# Minibinder variants against a metallo-beta-lactamase domain-containing protein

Target sequence: MRVHILHTGRVYIDRSLAYREKSLHPAPYTGWFRGKEKKLWVPVSSYLIEHSKGTVLVDTGWHEEIRVNPRRHLGSFAYSMFKGELPKGDSIAEQLQRLGIKTKDIDYVILSHMHSDHVSGLRHVQDAKKILTSEMEWRAAQKQLGYIKSMWKGIPIDTFKLEGIPFGPYQKGYDLFADGTLYLVHTPGHSEGMVSLLIRLQDQWLLLASDVGYATRSWEHLILPGLTTDKKAAYQSLQWVQDFSQREDCLRVIANHDPNVKPEVMA

Starting minibinder (70 residues): QRHFTPAEQALLQLRRGMLTLMFEAFLRADERRFRRSGASSEDAREAFAADIEQDEEQFRQLLEQVLRDI

A model of the two together, with the target as the first chain:
Amino acid sequence: MRVHILHTGRVYIDRSLAYREKSLHPAPYTGWFRGKEKKLWVPVSSYLIEHSKGTVLVDTGWHEEIRVNPRRHLGSFAYSMFKGELPKGDSIAEQLQRLGIKTKDIDYVILSHMHSDHVSGLRHVQDAKKILTSEMEWRAAQKQLGYIKSMWKGIPIDTFKLEGIPFGPYQKGYDLFADGTLYLVHTPGHSEGMVSLLIRLQDQWLLLASDVGYATRSWEHLILPGLTTDKKAAYQSLQWVQDFSQREDCLRVIANHDPNVKPEVMA
Amino acid sequence: QRHFTPAEQALLQLRRGMLTLMFEAFLRADERRFRRSGASSEDAREAFAADIEQDEEQFRQLLEQVLRDI
């Protein structure tokens, strides 16, 4: 099994979106009327898993439209809060082409959650065999802040129900191959239906923590993201990631937006 | 449900007012950008109106989130 860590762009955000802070500002994570010194460029990550039972793509990054018409792609509201950047060659379409992987041969596209920087590139891989998100995340995406329906409109997206599994703050998720090698773990709080991925690499676990925390310091110091749908659930998920990171059989924990994480292949 | 004191209610109204003013300033700047683009076709105007409606819905959701965080 191989896991490719891919950067499918960058996002320019207020630091308080990544690392919750107290502020007189009523919503500091919007970045509205906050200076450039409070802003961060962080990576947007996707992961390609070459599993013995199939090829799995986790999250899709920015669509190439971000290069030419970012305001139209994001809508003016999201564009006022953050900027996307997609270097030439870094879209998921361009990276899959360099790897010699046809999008139609991808067995699963997993959307960890459906916030814009995770689903924007979905149209590049819309012909994958199956596109999955949790049923809870799908329902949230119809009504809640942070979701841009135009990014997936017209693309069939299947859902999975959260079932009992031996991992996670709520012991709920989905065993993708039904063999305990790849769990979609319910780690709510940043979004309602967000999942993290636990991947069995030999005798150890790789945890892809999604947006439970933005970097290693998030779970080391229990620093929540600034935007959460349920602050208590976000804290429980972050605590679980901290505890998991201390296990002897934990190979690595990777946050989706950690600037210290670089593209690489793990085996 | 959380019950708020009169002082907490006043703070919530101040925060709502601040966000409303910020959003209104954003909408005015966005309207000026659209006008300067020179896009005046019926299709362009319909797309701009739809963008504003979506922005207003997302702003309503932001206000609800801010109230939940208190």
């Amino acid at each position: 099994m191989r896991v490719h860590i891919l950067h499918t762009g960058r996002v320019y955000i207020d630091r308080s979106l990544a690392y919750r802070e107290k502020s007189l500002h009523p919503a500091p994570y919007t970045g509205w009327f906050r200076g450039k010194e409070k802003k961060l460029w962080v990576p947007v990550s996707s992961y390609l898993i070459e599993h013995s039972k199939g090829t799995v793509l986790v999250d899709t990054g920015w669509h190439e439209e971000i290069r030419v018409n970012p305001r139209r792609h994001l809508g003016s509201f999201a564009y006022s809060m953050f900027k996307g950047e997609l270097p030439k060659g870094d879209s998921i379409a361009e990276q899959l082409q360099r790897l010699g992987i046809k999008t139609k041969d991808i067995d699963y596209v997993i959307l960890s959650h459906m916030h814009s920087d995770h689903v924007s590139g979905l149209r590049h891989v819309q012909d994958a065999k199956k596109i999955l998100t949790s049923e809870m995340e799908w329902r949230a995406a119809q009504k809640q802040l942070g979701y841009i329906k135009s990014m997936w409109k017209g693309i069939p997206i299947d859902t999975f129900k959260l079932e009992g599994i031996p991992f996670g703050p709520y012991q709920k998720g989905y065993d993708l191959f039904a063999d305990g090698t790849l769990y979609l773990v319910h780690t709510p709080g940043h979004s309602e239906g967000m999942v993290s991925l636990l991947i069995r690499l030999q005798d150890q676990w790789l945890l892809l923590a999604s947006d439970v925390g933005y970097a290693t310091r998030s779970w080391e110091h229990l620093i929540l993201p600034g935007l959460t749908t349920d602050k208590k659930a976000a804290y429980q998920s972050l605590q679980w990631v901290q505890d998991f990171s201390q296990r002897e059989d934990c190979l690595r924990v990777i946050a989706n937006h950690d600037p210290n994480v670089k593209p690489e292949v793990m085996a | 449900q959380r019950h708020f004191t009169p002082a907490e209610q006043a703070l919530l109204q101040l925060r709502r007012g601040m966000l409303t003013l910020m959003f209104e300033a954003f909408l005015r700047a966005d309207e000026r950008r659209f006008r300067r683009s020179g896009a005046s076709s019926e299709d362009a105007r319909e797309a701009f109106a739809a963008d504003i409606e979506q922005d207003e819905e997302q702003f309503r959701q932001l206000l609800e989130q801010v109230l939940r965080d208190i």

All structures were computed, and the effect of each mutation was inferred from the predicted interface rather than measured.

## The target loop from R20 to F33

The first variant carried M22H in helix 1 of the binder, and computed binding went down. In the starting design, M22 rested against the rings of target H25, W32 and F33. With histidine there, the binder could not be placed reliably. A flexible, nonpolar methionine can mould itself to such an aromatic cluster, which a rigid, more polar histidine probably does less well. The starting design remained the template, the sequence on which the next variant was built.

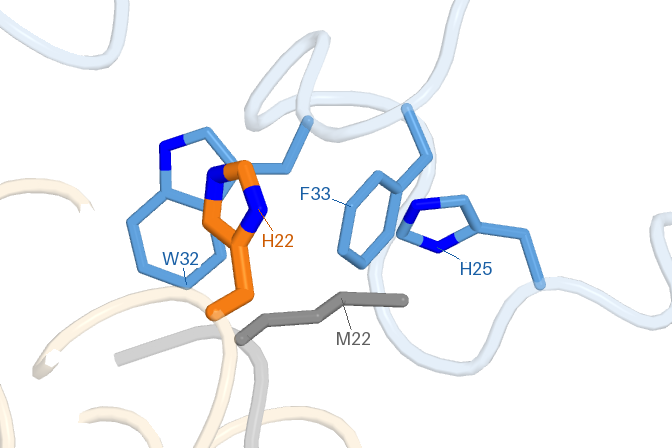
M22H beside target H25, W32 and F33, with the old side chain in gray, the new one in orange and target residues in blue. Each close-up shows one of several predicted models, with close polar atoms joined by dashes; some don't hold up in repeat predictions, and the text doesn't count them.

D69L, near the end of binder helix 2, made a much poorer predicted binder and was dropped. D69 had only grazed target R20, Y29 and T228, and the leucine variant had no dependable bound structure to compare. Such light contact hardly explains so large a loss, although a negative charge near target R20 may have mattered even at a distance.

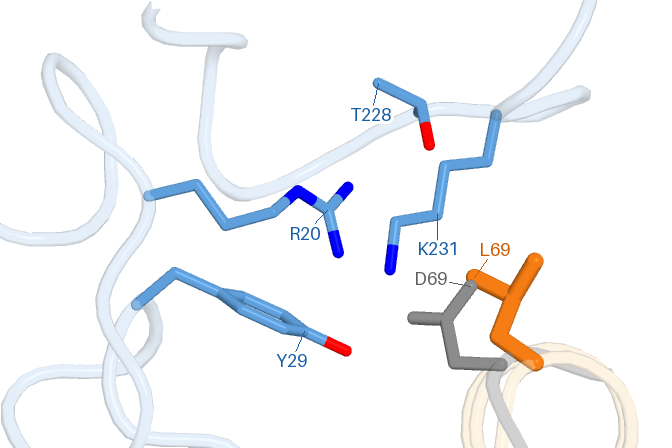
D69L, overlaid on the template's pose, with target R20, Y29, T228 and K231.

## Around target S76, F77 and P26

With D55S in helix 2, predicted binding was greatly improved. The aspartate had lain against target S76 and F77 and formed a hydrogen bond to the F77 backbone, whereas serine kept only the packing against F77. One turn away, binder D51 now met target S76 and hydrogen-bonded to both its side chain and its backbone, while binder Q65 lost contact with target L227. A small, neutral residue may have avoided the cost of burying a charge beside F77 and let D51 take over the polar contacts. This variant became the template.

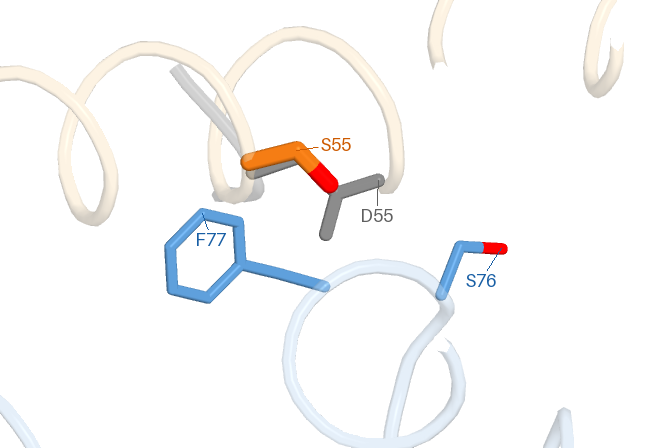
D55S with target S76 and F77.

R15K in helix 1 was predicted to be advantageous and was carried forward. Arginine had leaned on target P26 and donated a hydrogen bond to its backbone; lysine kept the packing without the bond. Among other shifts, binder M22 gained contact with P26, while binder F59 lost target W32 and binder L62 lost target F77. Both side chains are positive, and this mixture of gains and losses offers no clear reason for the improvement.

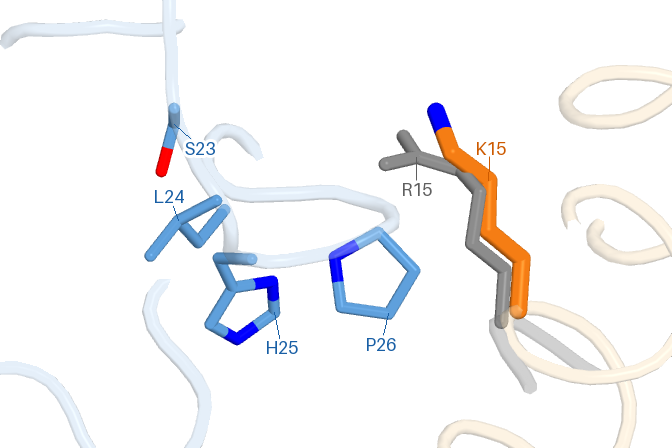
R15K alongside target S23, L24, H25 and P26.

Computed binding fell sharply with F59D in helix 2. The phenylalanine had sat against target F77, pairing two aromatic side chains. With aspartate, the binder adopted a different pose, in which D59 touched target F33 and hydrogen-bonded to its backbone. A short, charged group was presumably a poor substitute in this nonpolar patch, and the template kept F59.

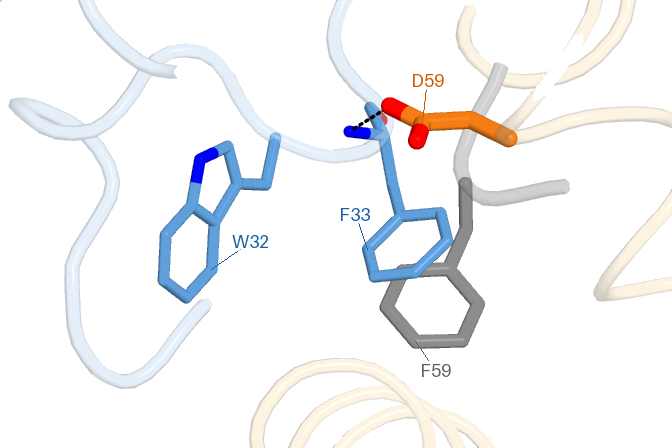
F59D with target W32 and F33, the template binder overlaid on the variant's pose.

## Near target P26, R20 and R71

The next variant combined K15F in helix 1 with D69I in helix 2, and predicted binding was strongly reduced. In the template, K15 lay against target P26 and D69 now formed a salt bridge with target R20. The variant's position on the target was too uncertain to assign contacts. Isoleucine cannot form that bridge, and the result resembled D69L, but K15F was never tested alone and may have contributed. Neither mutation was kept.

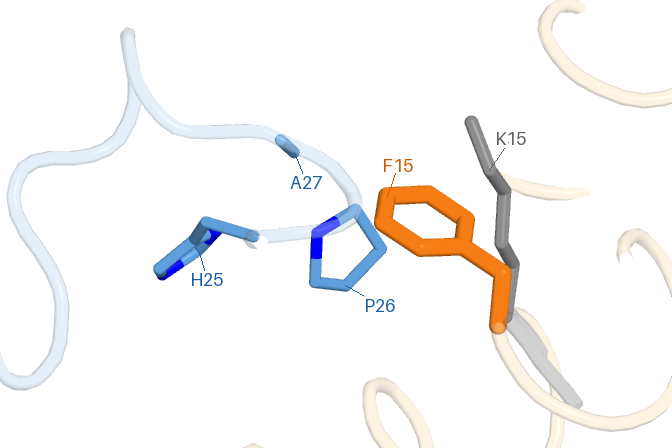
K15F, overlaid on the template's pose, with target H25, P26 and A27.

D30V and R32E, made together in helix 1, gave a better predicted binder, and both entered the template. D30 had formed a salt bridge with target R71 and a hydrogen bond with target S76; valine replaced these with simple packing against S76. Position 32 had no persistent contact with the target as either arginine or glutamate. Polar contacts must repay the cost of shedding water, so a compact nonpolar residue may have served as well or better. The charge reversal at 32 could also have acted indirectly, so the gain belongs to the pair.

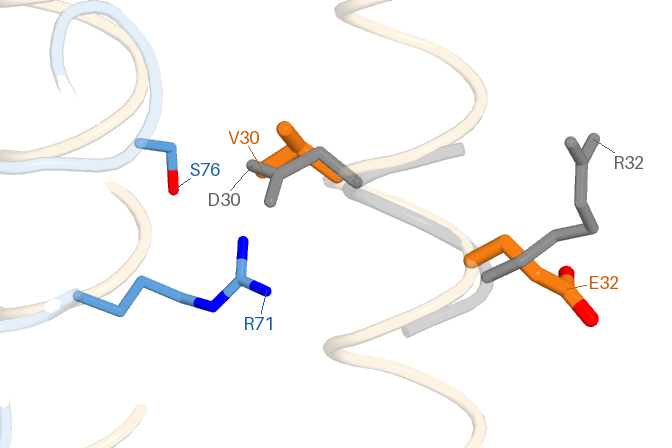
D30V and R32E with target R71 and S76.

## The target loops at L145 and L227

Q65F in helix 2 left predicted binding essentially unchanged. In this template, glutamine touched target L227 and hydrogen-bonded to the backbone of T228. Phenylalanine gave up the bond but spread across target L145, L227, T228 and T229. The broader packing seems to have roughly balanced the lost polar contact. The template retained Q65.

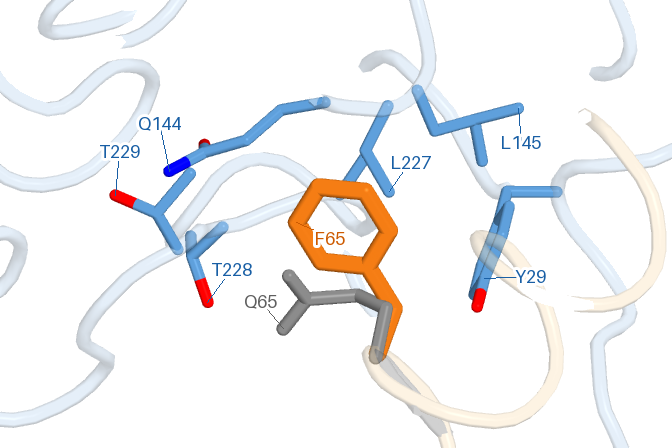
Q65F among target Y29, Q144, L145, L227, T228 and T229.

## Target W32, F77 and the interface rim

M22R in helix 1 was predicted to be highly damaging and was not kept. Methionine had nestled among target H25, P26, W32 and F33, and no trustworthy bound arrangement emerged with arginine. Although arginine can stack on aromatic rings, its charged end is costly to bury. Together with M22H, this suggested that the site preferred a nonpolar side chain.

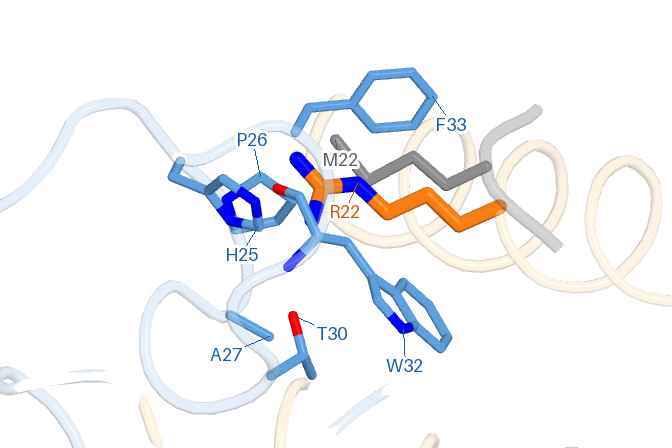
M22R, overlaid on the template's pose, with target H25, P26, A27, T30, W32 and F33.

Pairing L19F in helix 1 with F59I in helix 2 sent computed binding steeply down. Each position kept its target partner, P26 for residue 19 and F77 for residue 59. Elsewhere, binder F23 and S55 both lost F77, and binder L62 lost target T30. New contacts formed from binder K15 to target S23 and L24, and from binder Q58 to target L145. The altered shapes may have loosened the packing around F77, though this variant could not separate the two mutations. Both were discarded.

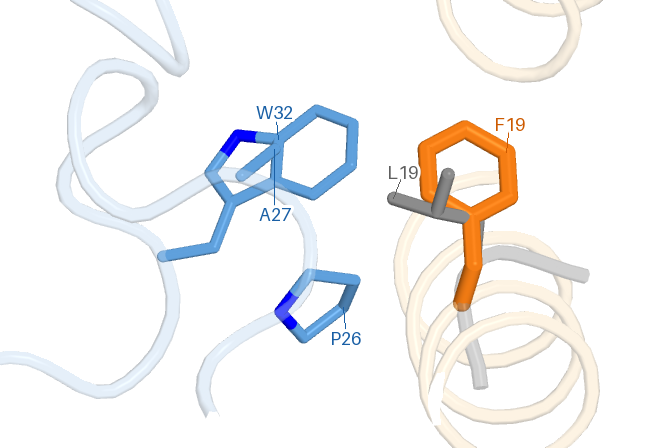
L19F with target P26, A27 and W32.

E32A in helix 1 was predicted to be tolerated, with no clear gain or loss. Neither side chain engaged the target consistently, although binder Q61 lost its hydrogen bond to the backbone of target L145. Glutamate itself therefore seemed unnecessary for the earlier gain from D30V and R32E, which could have come from the valine, the removal of arginine or both. E32 stayed in the template.

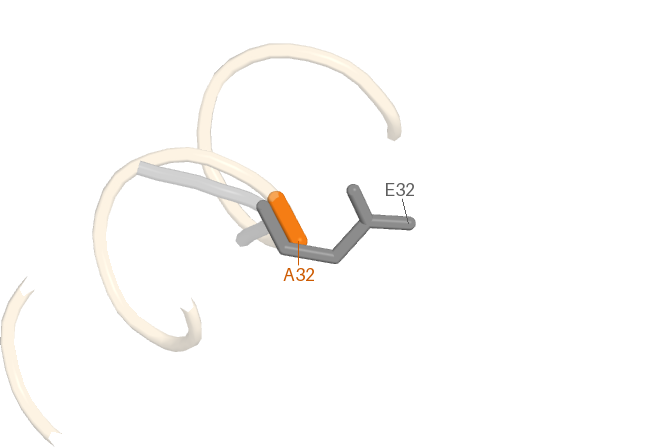
E32A, with no target residue near enough to be drawn.

On its own, F59V in helix 2 produced a far poorer predicted binder. Valine still touched target F77, but binder F23 and S55 again lost their contacts with that ring. Binder K15 gained a hydrogen bond to the backbone of target S23, and binder Q58 and L62 reached target L145 and A27, respectively. The resemblance to the variant containing F59I suggested that a smaller, beta-branched residue could reach F77 without supporting the packing around it. The template was unchanged.

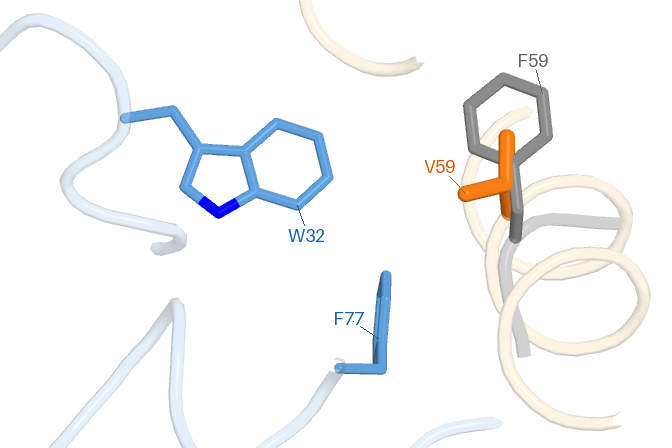
F59V with target W32 and F77.

Computed binding held about level with V66M in helix 2. Valine had only skimmed target P26, A27 and Y29. The longer methionine settled against P26, and binder L19 gained contact with target W32. Several helix 1 side chains already covered P26, so another may have had little to add. The mutation was not carried forward.

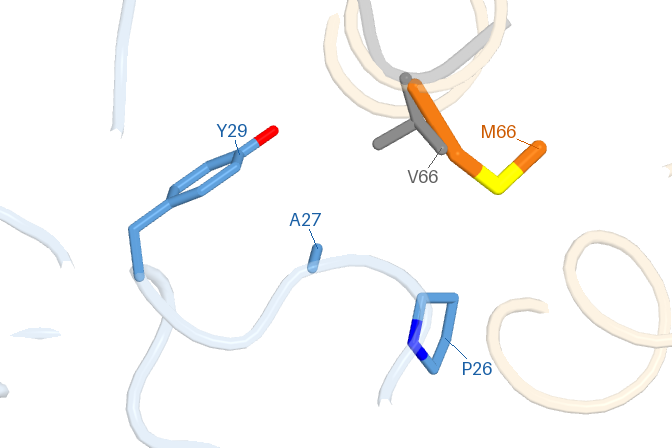
V66M with target P26, A27 and Y29.

## Between target F77 and L145

F59K in helix 2 reduced predicted binding and was set aside. Unlike phenylalanine, lysine made no lasting contact with F77 or any other target residue. Binder S55 also lost F77, and binder Q61 lost its hydrogen bond to the target L145 backbone, while binder K15 gained target S23 and L24 and binder F23 gained target W32. As with the other replacements at 59, removing the aromatic ring probably disturbed the packing around F77. The contacts do not explain why lysine cost less than valine or aspartate.

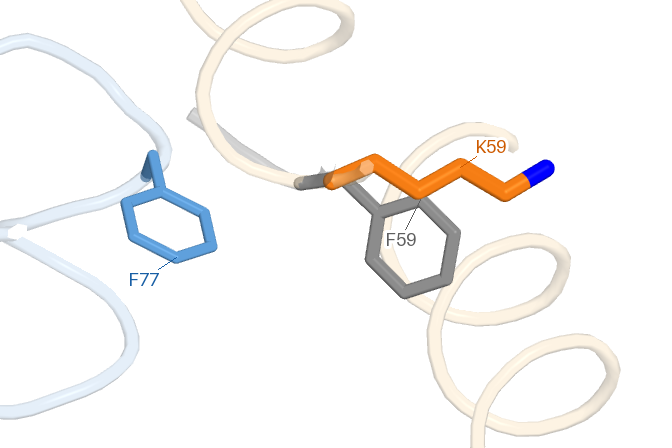
F59K beside target F77.

With Q58N in helix 2, predicted binding was much the same as before. Glutamine had lain against target F77, and the shorter asparagine touched both F77 and L145, while binder F59 lost its contact with F77. Either amide seemed to fit here. The result also hinted that the value of F59 went beyond that one contact, perhaps lying partly in how it braced its neighbours. The template kept Q58.

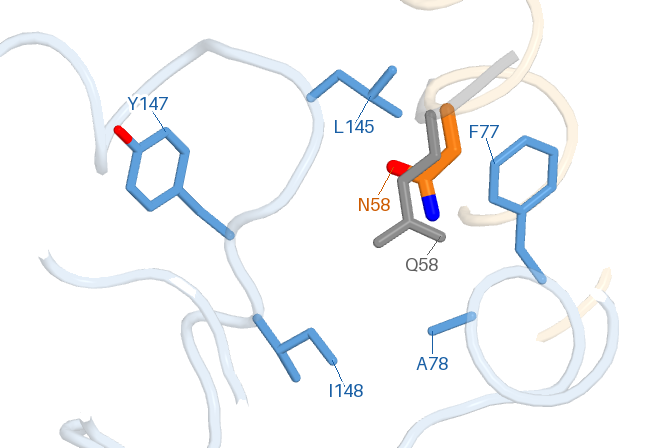
Q58N with target F77, A78, L145, Y147 and I148.

## The interface as a whole

The best design carried R15K, D30V, R32E and D55S. It was a far better predicted binder than the starting design, and its interface was modelled with confidence.

Final sequence: QRHFTPAEQALLQLKRGMLTLMFEAFLRAVEERFRRSGASSEDAREAFAADIEQSEEQFRQLLEQVLRDI

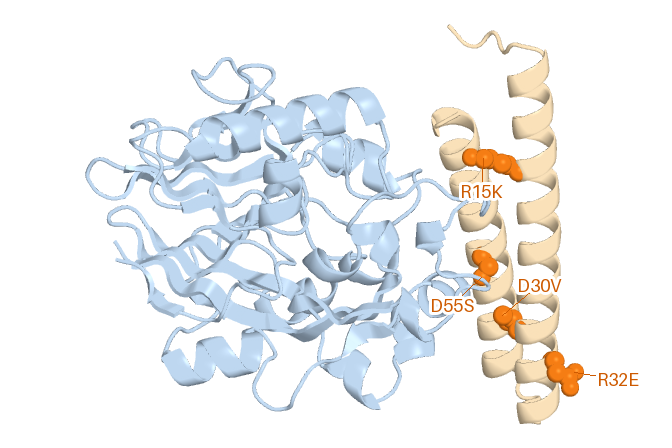
The final complex, with the target in pale blue, the binder in pale orange and the side chains changed by R15K, D30V, R32E and D55S as orange spheres.

The predictions favored a binder that covered two largely nonpolar patches. At the first, binder M22 sat among target H25, P26, W32 and F33, with binder K15, M18 and L19 also on P26. At the second, binder F23, F26, S55, Q58 and F59 surrounded target F77. Binder L62 bridged the two. Among the residues tried, the preferences were flexible, nonpolar methionine at 22, aromatic phenylalanine at 59, small, neutral serine at 55, and lysine over arginine at 15.

Around these patches, the favored design hydrogen-bonded through D51 to target S76, through Q61 to the target backbone at K143 and L145, and through Q65 to that at T228. It also kept acidic D69 beside target R20. Valine at 30 was favored together with the replacement of R32, and there was room for alanine at 32, asparagine at 58, phenylalanine at 65 or methionine at 66. The predictions argued against polar or charged residues at 22, charged or smaller branched residues at 59, aspartate at 55, and a hydrophobic replacement for D69.